Interviewer: The target is the endoribonuclease YbeY from Gammaproteobacteria: MTATIELNDACPSHWAPDFDFCLRVLTTACQAVGLNRDVTVSLRFVDAEESLALNSTWREKNASTNVLSFRAEWPEELKDNLTSEPLGDIVICPIVVEAEAREQLKNLEDHWAHMLVHGFYHLIGYNHVTESESATMEALETECLKKLGISNPYLLV

The starting design is a 66-residue minibinder: NLSIETIREIIVEAFRRQLAKRPKGALNLTMLVAARETLRNAGATEQQVEDAIDELLALYEEHRNQ

A model of the two together, with the target as the first chain:
């Protein structure tokens, strides 16, 4: 129903979207997949040094190394003590996002929205290992971004 | 009916296990938020909540510095 966000900005010297932008994007992503429950997502913005360190130990090899998602594994015996399901943590490097937007000739805020949506759908269990999984995930991302007024990011321009 | 101490032990073990699956320095903010809410809803005093969070943060710092 709604997303609750805990934002930790460990890259304050570099521009990143504010809390209200992130909340709007993630709430739209939550609603677009029809979640019937309240969820909590943590966002952490990291500098280039931390991003490199995280990537050196992480096995996901794709163009979105600027976004890492870590699903929460909350103990089942404690779930009734929560009003909101803890989904996990999304880690984004603003420096990499800006470089990608520039290289791909994309609006910076639009590219940020895409990265947030991408990370969120990983937290709820979508994947892009196979072609079928990729097509499904890309369709969900495109649908969500359309609701935000953002063009399909997978078009060739 | 789980005691506050048992709830805290379950949280600490879950936090430790998830830290082991993460790159060093990957902060587990979601579990810190969930831990605080869980303990409060179970009737923990604010001191008990603070002590538990301090323990989780110490585990994070230990993991980060390995």
């Amino acid at each position: 129903m709604t997303a609750t966000i805990e934002l930790n900005d460990a890259c304050p010297s570099h521009w990143a979207p504010d809390f209200d932008f992130c909340l709007r994007v993630l709430t739209t992503a939550c609603q677009a997949v029809g979640l019937n429950r309240d969820v909590t997502v943590s966002l952490r913005f990291v500098d280039a040094e931390e991003s490199l360190a995280l990537n050196s130990t992480w096995r996901e090899k794709n163009a979105s190394t600027n976004v890492l998602s870590f699903r929460a594994e909350w103990p089942e015996e404690l779930k009734d003590n929560l009003t909101s399901e803890p989904l996990g943590d999304i880690v984004i490097c603003p420096i990499v996002v800006e470089a990608e937007a520039r290289e791909q000739l994309k609006n910076l805020e639009d590219h940020w929205a895409h990265m947030l949506v991408h990370g969120f759908y990983h937290l709820i269990g979508y994947n892009h290992v196979t072609e079928s999984e990729s097509a499904t995930m890309e369709a969900l991302e495109t649908e969500c971004l359309k609701k935000l007024g953002i063009s399909n990011p997978y078009l060739l321009v | 009916n789980l005691s506050i101490e048992t709830i805290r032990e379950i949280i600490v073990e879950a936090f430790r296990r998830q830290l082991a699956k993460r790159p060093k320095g990957a902060l587990n903010l979601t579990m810190l938020v969930a831990a605080r809410e869980t303990l409060r809803n179970a009737g923990a005093t604010e001191q008990q909540v603070e002590d538990a969070i301090d323990e989780l943060l110490a585990l994070y710092e230990e993991h980060r510095n390995q």

How does it sit?

Designer: Its first helix lies along target residues Glu73 to Leu78, a loop covers target Phe70, and its second helix runs from target Ser42 and Asp89 toward Leu82. All structures and effects here are computed predictions of the interface, not measurements.

Interviewer: What happens with binder edits Ile7Leu and Glu37Ile?

Designer: Ile7 touches target Leu78, while Glu37 touches target Leu82 and hydrogen-bonds to Thr83. The mutant ranks lower than the start. Leu7 only grazes the target, and Ile37 keeps Leu82 but loses Thr83. Looser packing may be responsible, though neither edit is isolated.

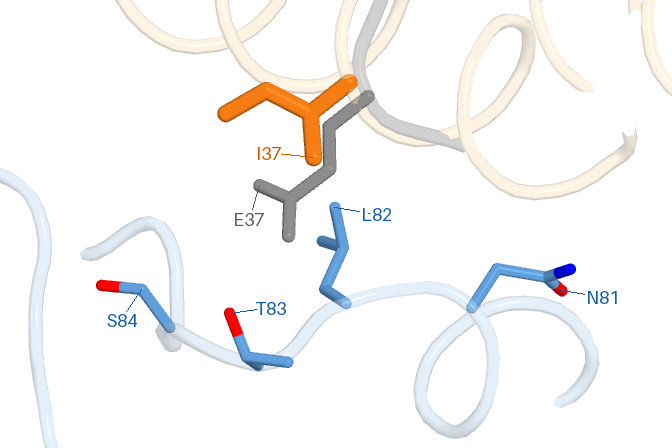
Glu37Ile near target Asn81 to Ser84, with the old side chain gray, the new one orange and target residues blue. In every panel, a dashed line is a polar contact in that particular model; the description keeps to bonds found in a majority of the models.

Interviewer: And Leu27Phe?

Designer: Leu27, in the loop, rests against target Arg44. Computed binding is about unchanged. Phenylalanine meets the same arginine, so the ring seems to add little.

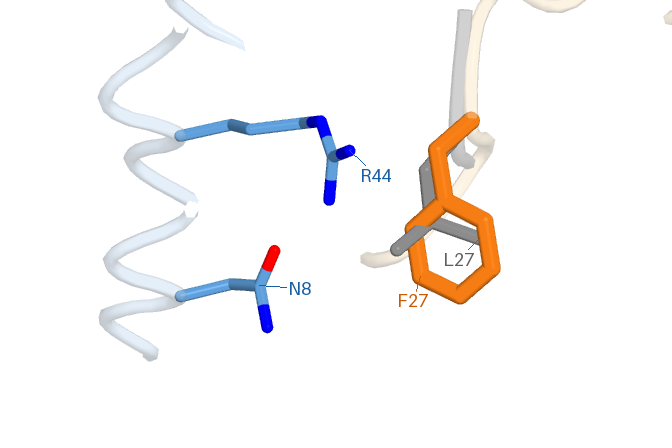
Leu27Phe with target Asn8 and Arg44.

Interviewer: What about Glu37Met?

Designer: This replaces the second-helix glutamate that meets target Leu82 and Thr83. It ranks level with the start. Methionine lies against Leu82, Thr83 and Ser84 without the hydrogen bonds, suggesting that those are dispensable or that packing can replace them.

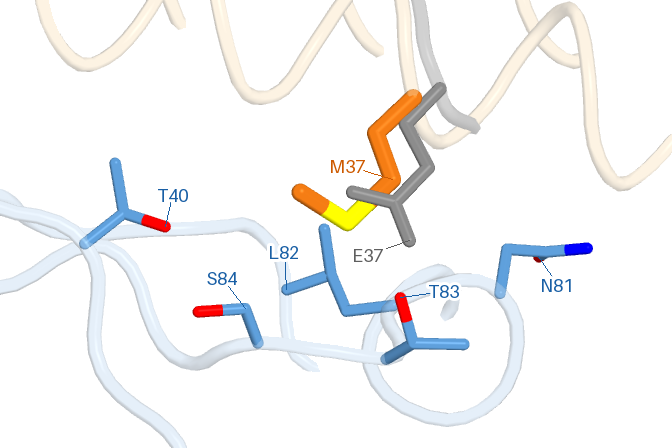
Glu37Met with target Leu82, Thr83 and Ser84.

Interviewer: How do Leu29Arg and Thr30Val fare together?

Designer: Both sit where the second helix begins. Leu29 touches target Asn8 and Ser42, and Thr30 hydrogen-bonds to target Ser42, Gly88 and Asp89. Computed binding goes up, making this the running best. Val30 nestles among target Thr40, Val41, Pro86, Gly88 and Asp89, while Arg29 leans on target Arg44 despite their like charges. Both keep their backbone bonds to Asp89. Valine is shaped like threonine but has no hydroxyl to strip of water, which may suit this niche, although the credit belongs to the pair.

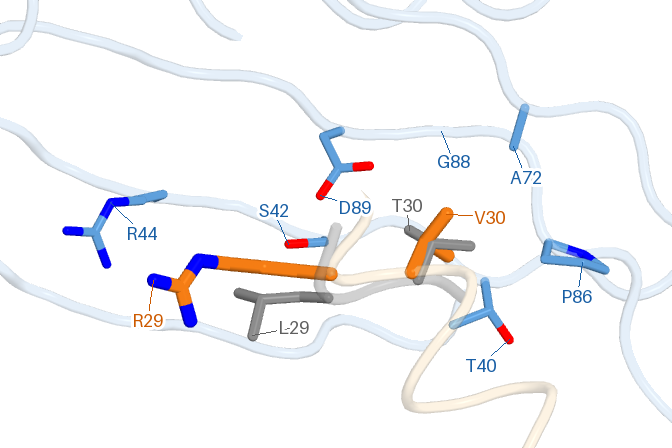
Thr30Val and Leu29Arg with target Thr40, Ser42, Arg44, Pro86 and Asp89.

Interviewer: What does Arg22Met do on that background?

Designer: Arg22, in the loop, touches target Phe70, hydrogen-bonds to its backbone and forms a salt bridge with target Asp89. The predicted effect is positive, and the edit is carried forward. Methionine stays against Phe70, binder Asn28 now bonds to Asp89 and the Phe70 backbone, and binder Gln18 bonds to the target's Arg71 backbone. A nonpolar chain plausibly suits the aromatic ring while neighbors satisfy the polar groups.

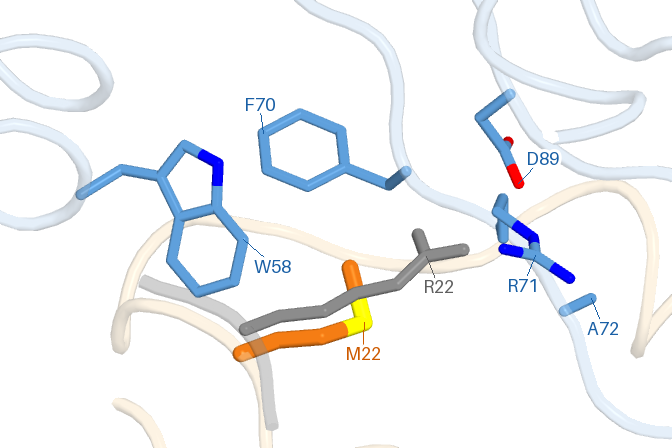
Arg22Met with target Trp58, Phe70 and Asp89.

Interviewer: And Lys21Ser?

Designer: Lys21 ends the first helix with a salt bridge to target Glu73. The ranking hardly moves, so lysine stays. Serine loses the bridge and only brushes target Trp58, suggesting that the charge pair contributes little.

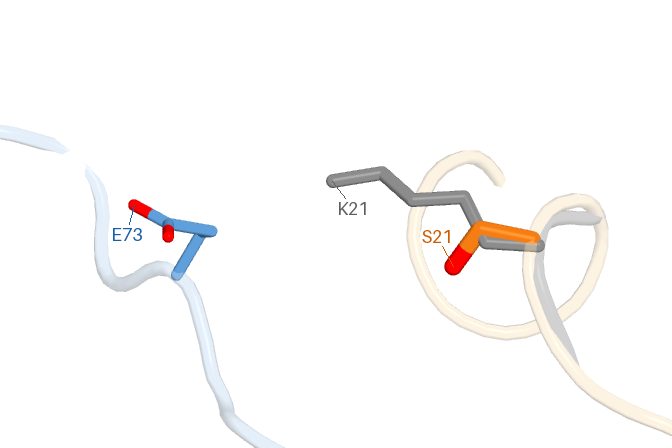
Lys21Ser with target Glu73.

Interviewer: What about Ile10Val?

Designer: Ile10, in the first helix, meets target Pro75, Glu77 and Leu78. The predicted effect is neutral, and the edit is left out. Valine reaches the same residues, so isoleucine's extra carbon seems unnecessary.

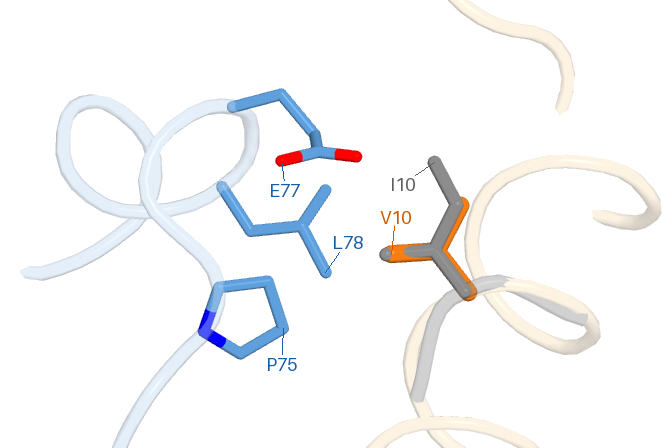
Ile10Val with target Pro75, Glu77 and Leu78.

Interviewer: And Leu2Lys?

Designer: Leu2, near the binder's tip, scarcely reaches target Leu78. This ranks alongside the running best without replacing it. Lysine only skims target Glu77, so the position is probably too peripheral to matter much.

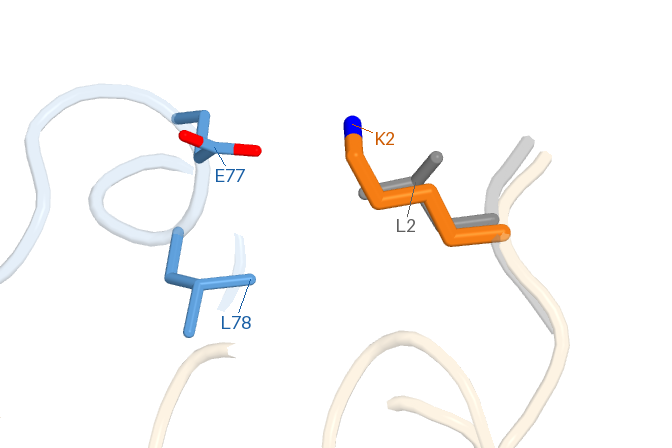
Leu2Lys with target Glu77 and Leu78.

Interviewer: How about Lys21Arg with Val30Asn?

Designer: Lys21 pairs with target Glu73, and Val30 fills the niche by target Thr40, Val41 and Pro86. Computed binding goes down. Arg21 keeps the salt bridge, and Asn30 hydrogen-bonds to target Ser42 and nearby backbone, but binder Asn28 loses its bonds to the target. The new bonds may not repay the cost of burying an amide, though the arginine could also contribute.

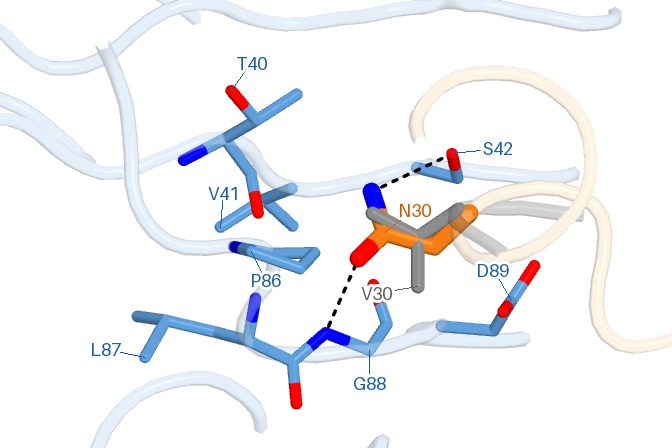
Val30Asn with target Thr40 to Ser42 and Pro86 to Asp89.

Interviewer: What of Asn28Tyr with Val30His?

Designer: Asn28, in the loop, touches target Ala72 and bonds to Phe70 and Asp89, close to Val30's niche. The mutant ranks far lower. Tyr28 finds no stable contact, His30 touches only target Gly88 and Asp89, and binder positions 29 and 30 both lose their backbone bonds to Asp89. One or both rings may be too bulky for the helix to seat.

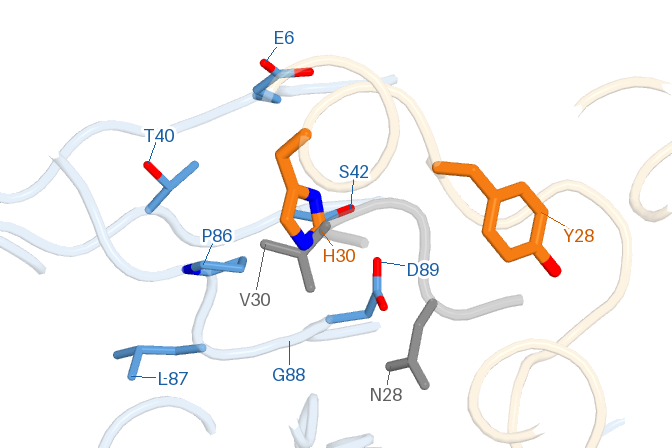
Val30His and Asn28Tyr with target Thr40, Ser42, Gly88 and Asp89.

Interviewer: And Leu27Ala?

Designer: In the running best, Leu27 makes only glancing contact with target Asp89. The predicted effect is negative. Alanine grazes the same residue, so the contacts don't explain the drop.

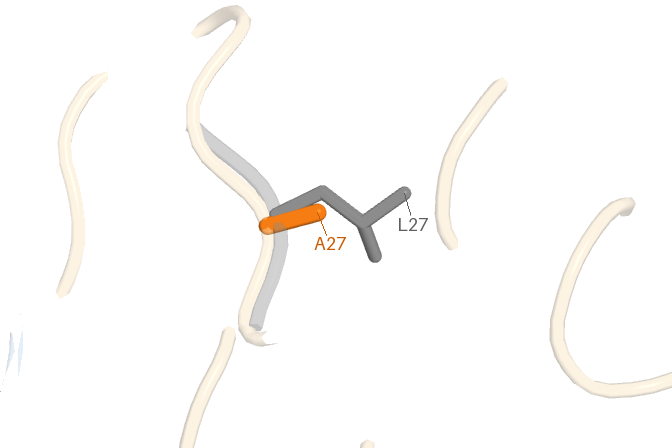
Leu27Ala, with no target residue close enough to be drawn.

Interviewer: What does Asn28Pro do?

Designer: It replaces the asparagine bonded to target Asp89 and the Phe70 backbone. The mutant ranks higher and becomes the running best. Proline hardly reaches Asp89, but binder Pro23 regains contact with target Leu54, and binder Thr38 with target Trp74. Proline restricts the backbone and may hold the loop in a shape worth more than the lost bonds.

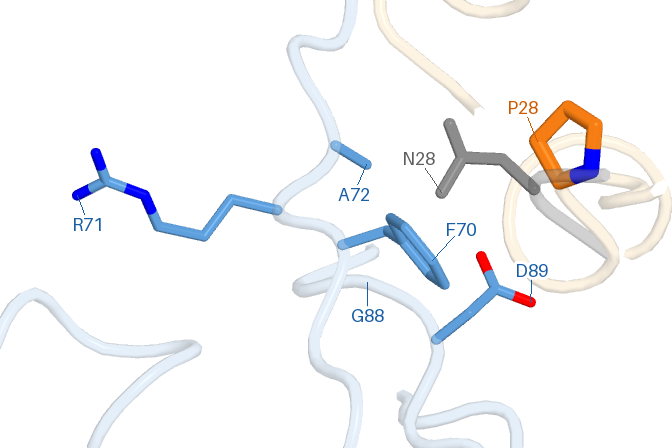
Asn28Pro with target Phe70, Ala72 and Asp89.

Interviewer: How about Gln18Asn with Val30Gly?

Designer: Gln18, in the first helix, touches target Ala72 and bonds to the Arg71 backbone, while Val30 occupies its niche. Computed binding goes down. Asn18 bonds to the target's Glu73 backbone instead, and Gly30 keeps only its backbone bond to target Asp89. Emptying the niche is a likely cause, but the edits aren't separated.

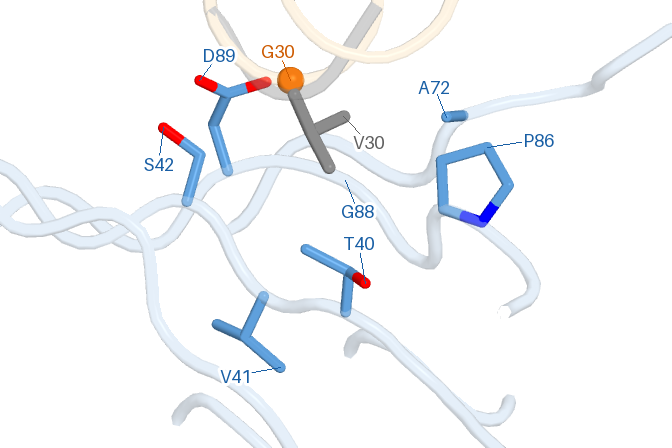
Val30Gly with target Thr40, Val41, Pro86, Gly88 and Asp89.

Interviewer: And Gln18Glu with Ala26Ser?

Designer: Gln18 has that bond to target Arg71, and Ala26, in the loop, rests on target Phe70. This mutant ranks lower. Glu18 bonds to the backbone of target Glu73, bringing negative charges together, and Ser26 only brushes target Leu54 and Phe70. Repulsion, weaker nonpolar contact or both could account for it.

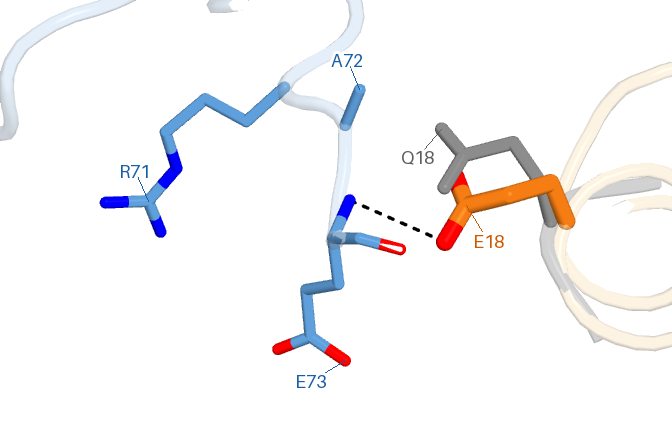
Gln18Glu with target Arg71, Ala72 and Glu73.

Interviewer: What about Ala35Tyr?

Designer: Ala35, in the second helix, lies at the fringe of target Trp74. Computed binding holds roughly steady, so alanine stays. Tyrosine also just grazes Trp74, apparently adding bulk without useful contact.

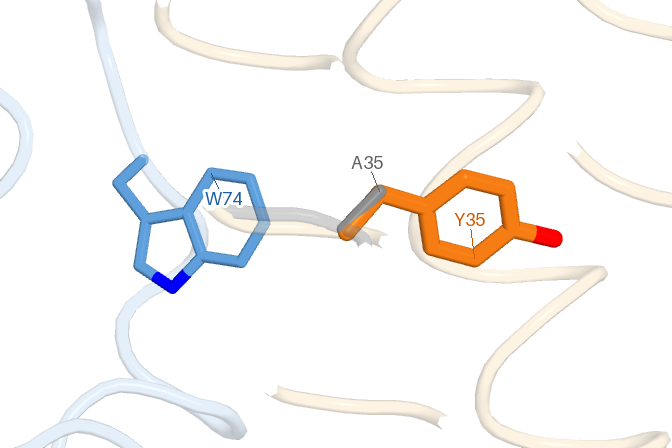
Ala35Tyr with target Trp74.

Interviewer: How do Gln18Arg and Arg29Met fare?

Designer: Gln18 meets target Arg71 and Ala72, and Arg29 lies against target Arg44. Their joint predicted effect is negative. Arg18 keeps the Arg71 bond and adds a salt bridge to target Glu73, while Met29 shifts to target Ser42. The charges look more favorable, so lost packing against Ala72 or Arg44 may matter more.

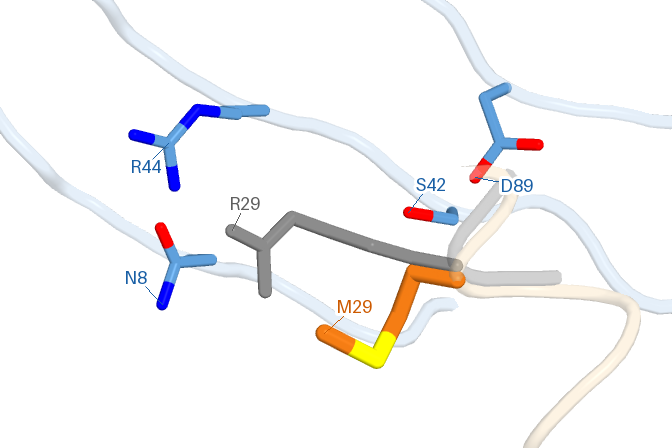
Arg29Met with target Asn8, Ser42, Arg44 and Asp89.

Interviewer: And Ile10Leu with Gln18Val?

Designer: Ile10 touches target Pro75, Glu77 and Leu78, and Gln18 bonds to target Arg71. The mutant ranks about the same, and neither edit is kept. Leu10 loses Glu77, Val18 rests against target Ala72 and Glu73, and binder Arg17 gains a salt bridge to Glu73. These contacts may offset the lost hydrogen bond.

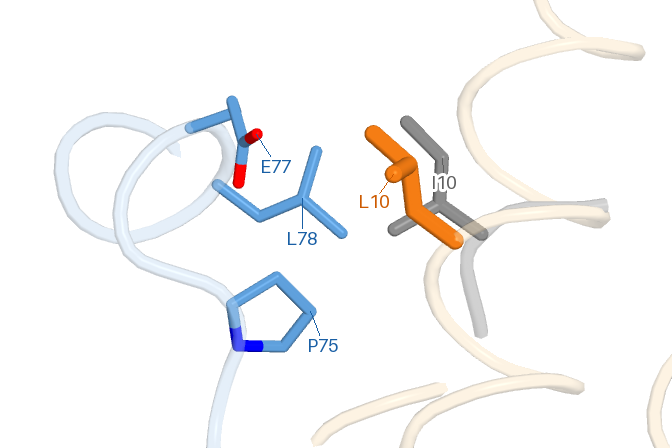
Ile10Leu with target Pro75, Glu77 and Leu78.

Interviewer: Which design is best overall?

Designer: The one carrying Arg22Met, Asn28Pro, Leu29Arg and Thr30Val, which ranks far higher than the start and has a confidently predicted interface: NLSIETIREIIVEAFRRQLAKMPKGALPRVMLVAARETLRNAGATEQQVEDAIDELLALYEEHRNQ

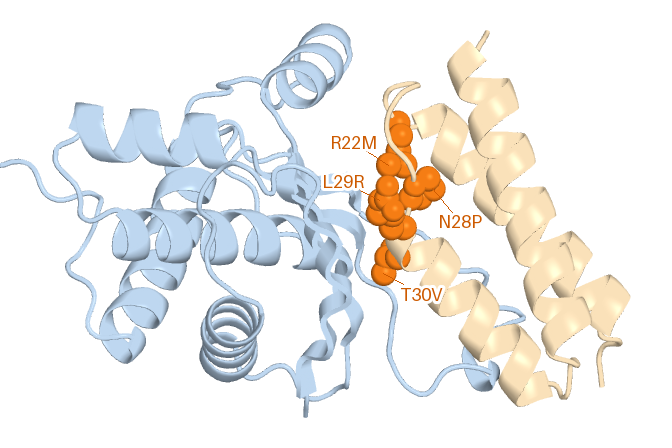
The final complex, with the target pale blue, the binder pale orange and side chains that differ from the start as orange spheres.

Interviewer: What does this target want from a binder?

Designer: The predictions favor a compact nonpolar valine at binder position 30, together with arginine at 29, both bonded through their backbones to target Asp89. In the binder's loop, they favor methionine at 22 against target Phe70, proline at 28 and a large hydrophobic residue at 27. Binder Pro23 and Ala26 also cover Phe70.

Binder Ile7, Ile10, Ile11, Ala14, Met31, Ala34 and Thr38 cover the target's nonpolar patch of Trp74, Pro75, Leu78 and Leu82, though most of them go unvaried. Binder positions 2, 10, 21, 35 and 37 each tolerate a substitution.

The predictions disfavor alanine at 27. They also disfavor mutants with asparagine, histidine or glycine at 30, or with glutamate at 18 near target Glu73, although that evidence comes from paired edits. Overall, they appear to reward close fit and loop shape more than added hydrogen bonds or salt bridges.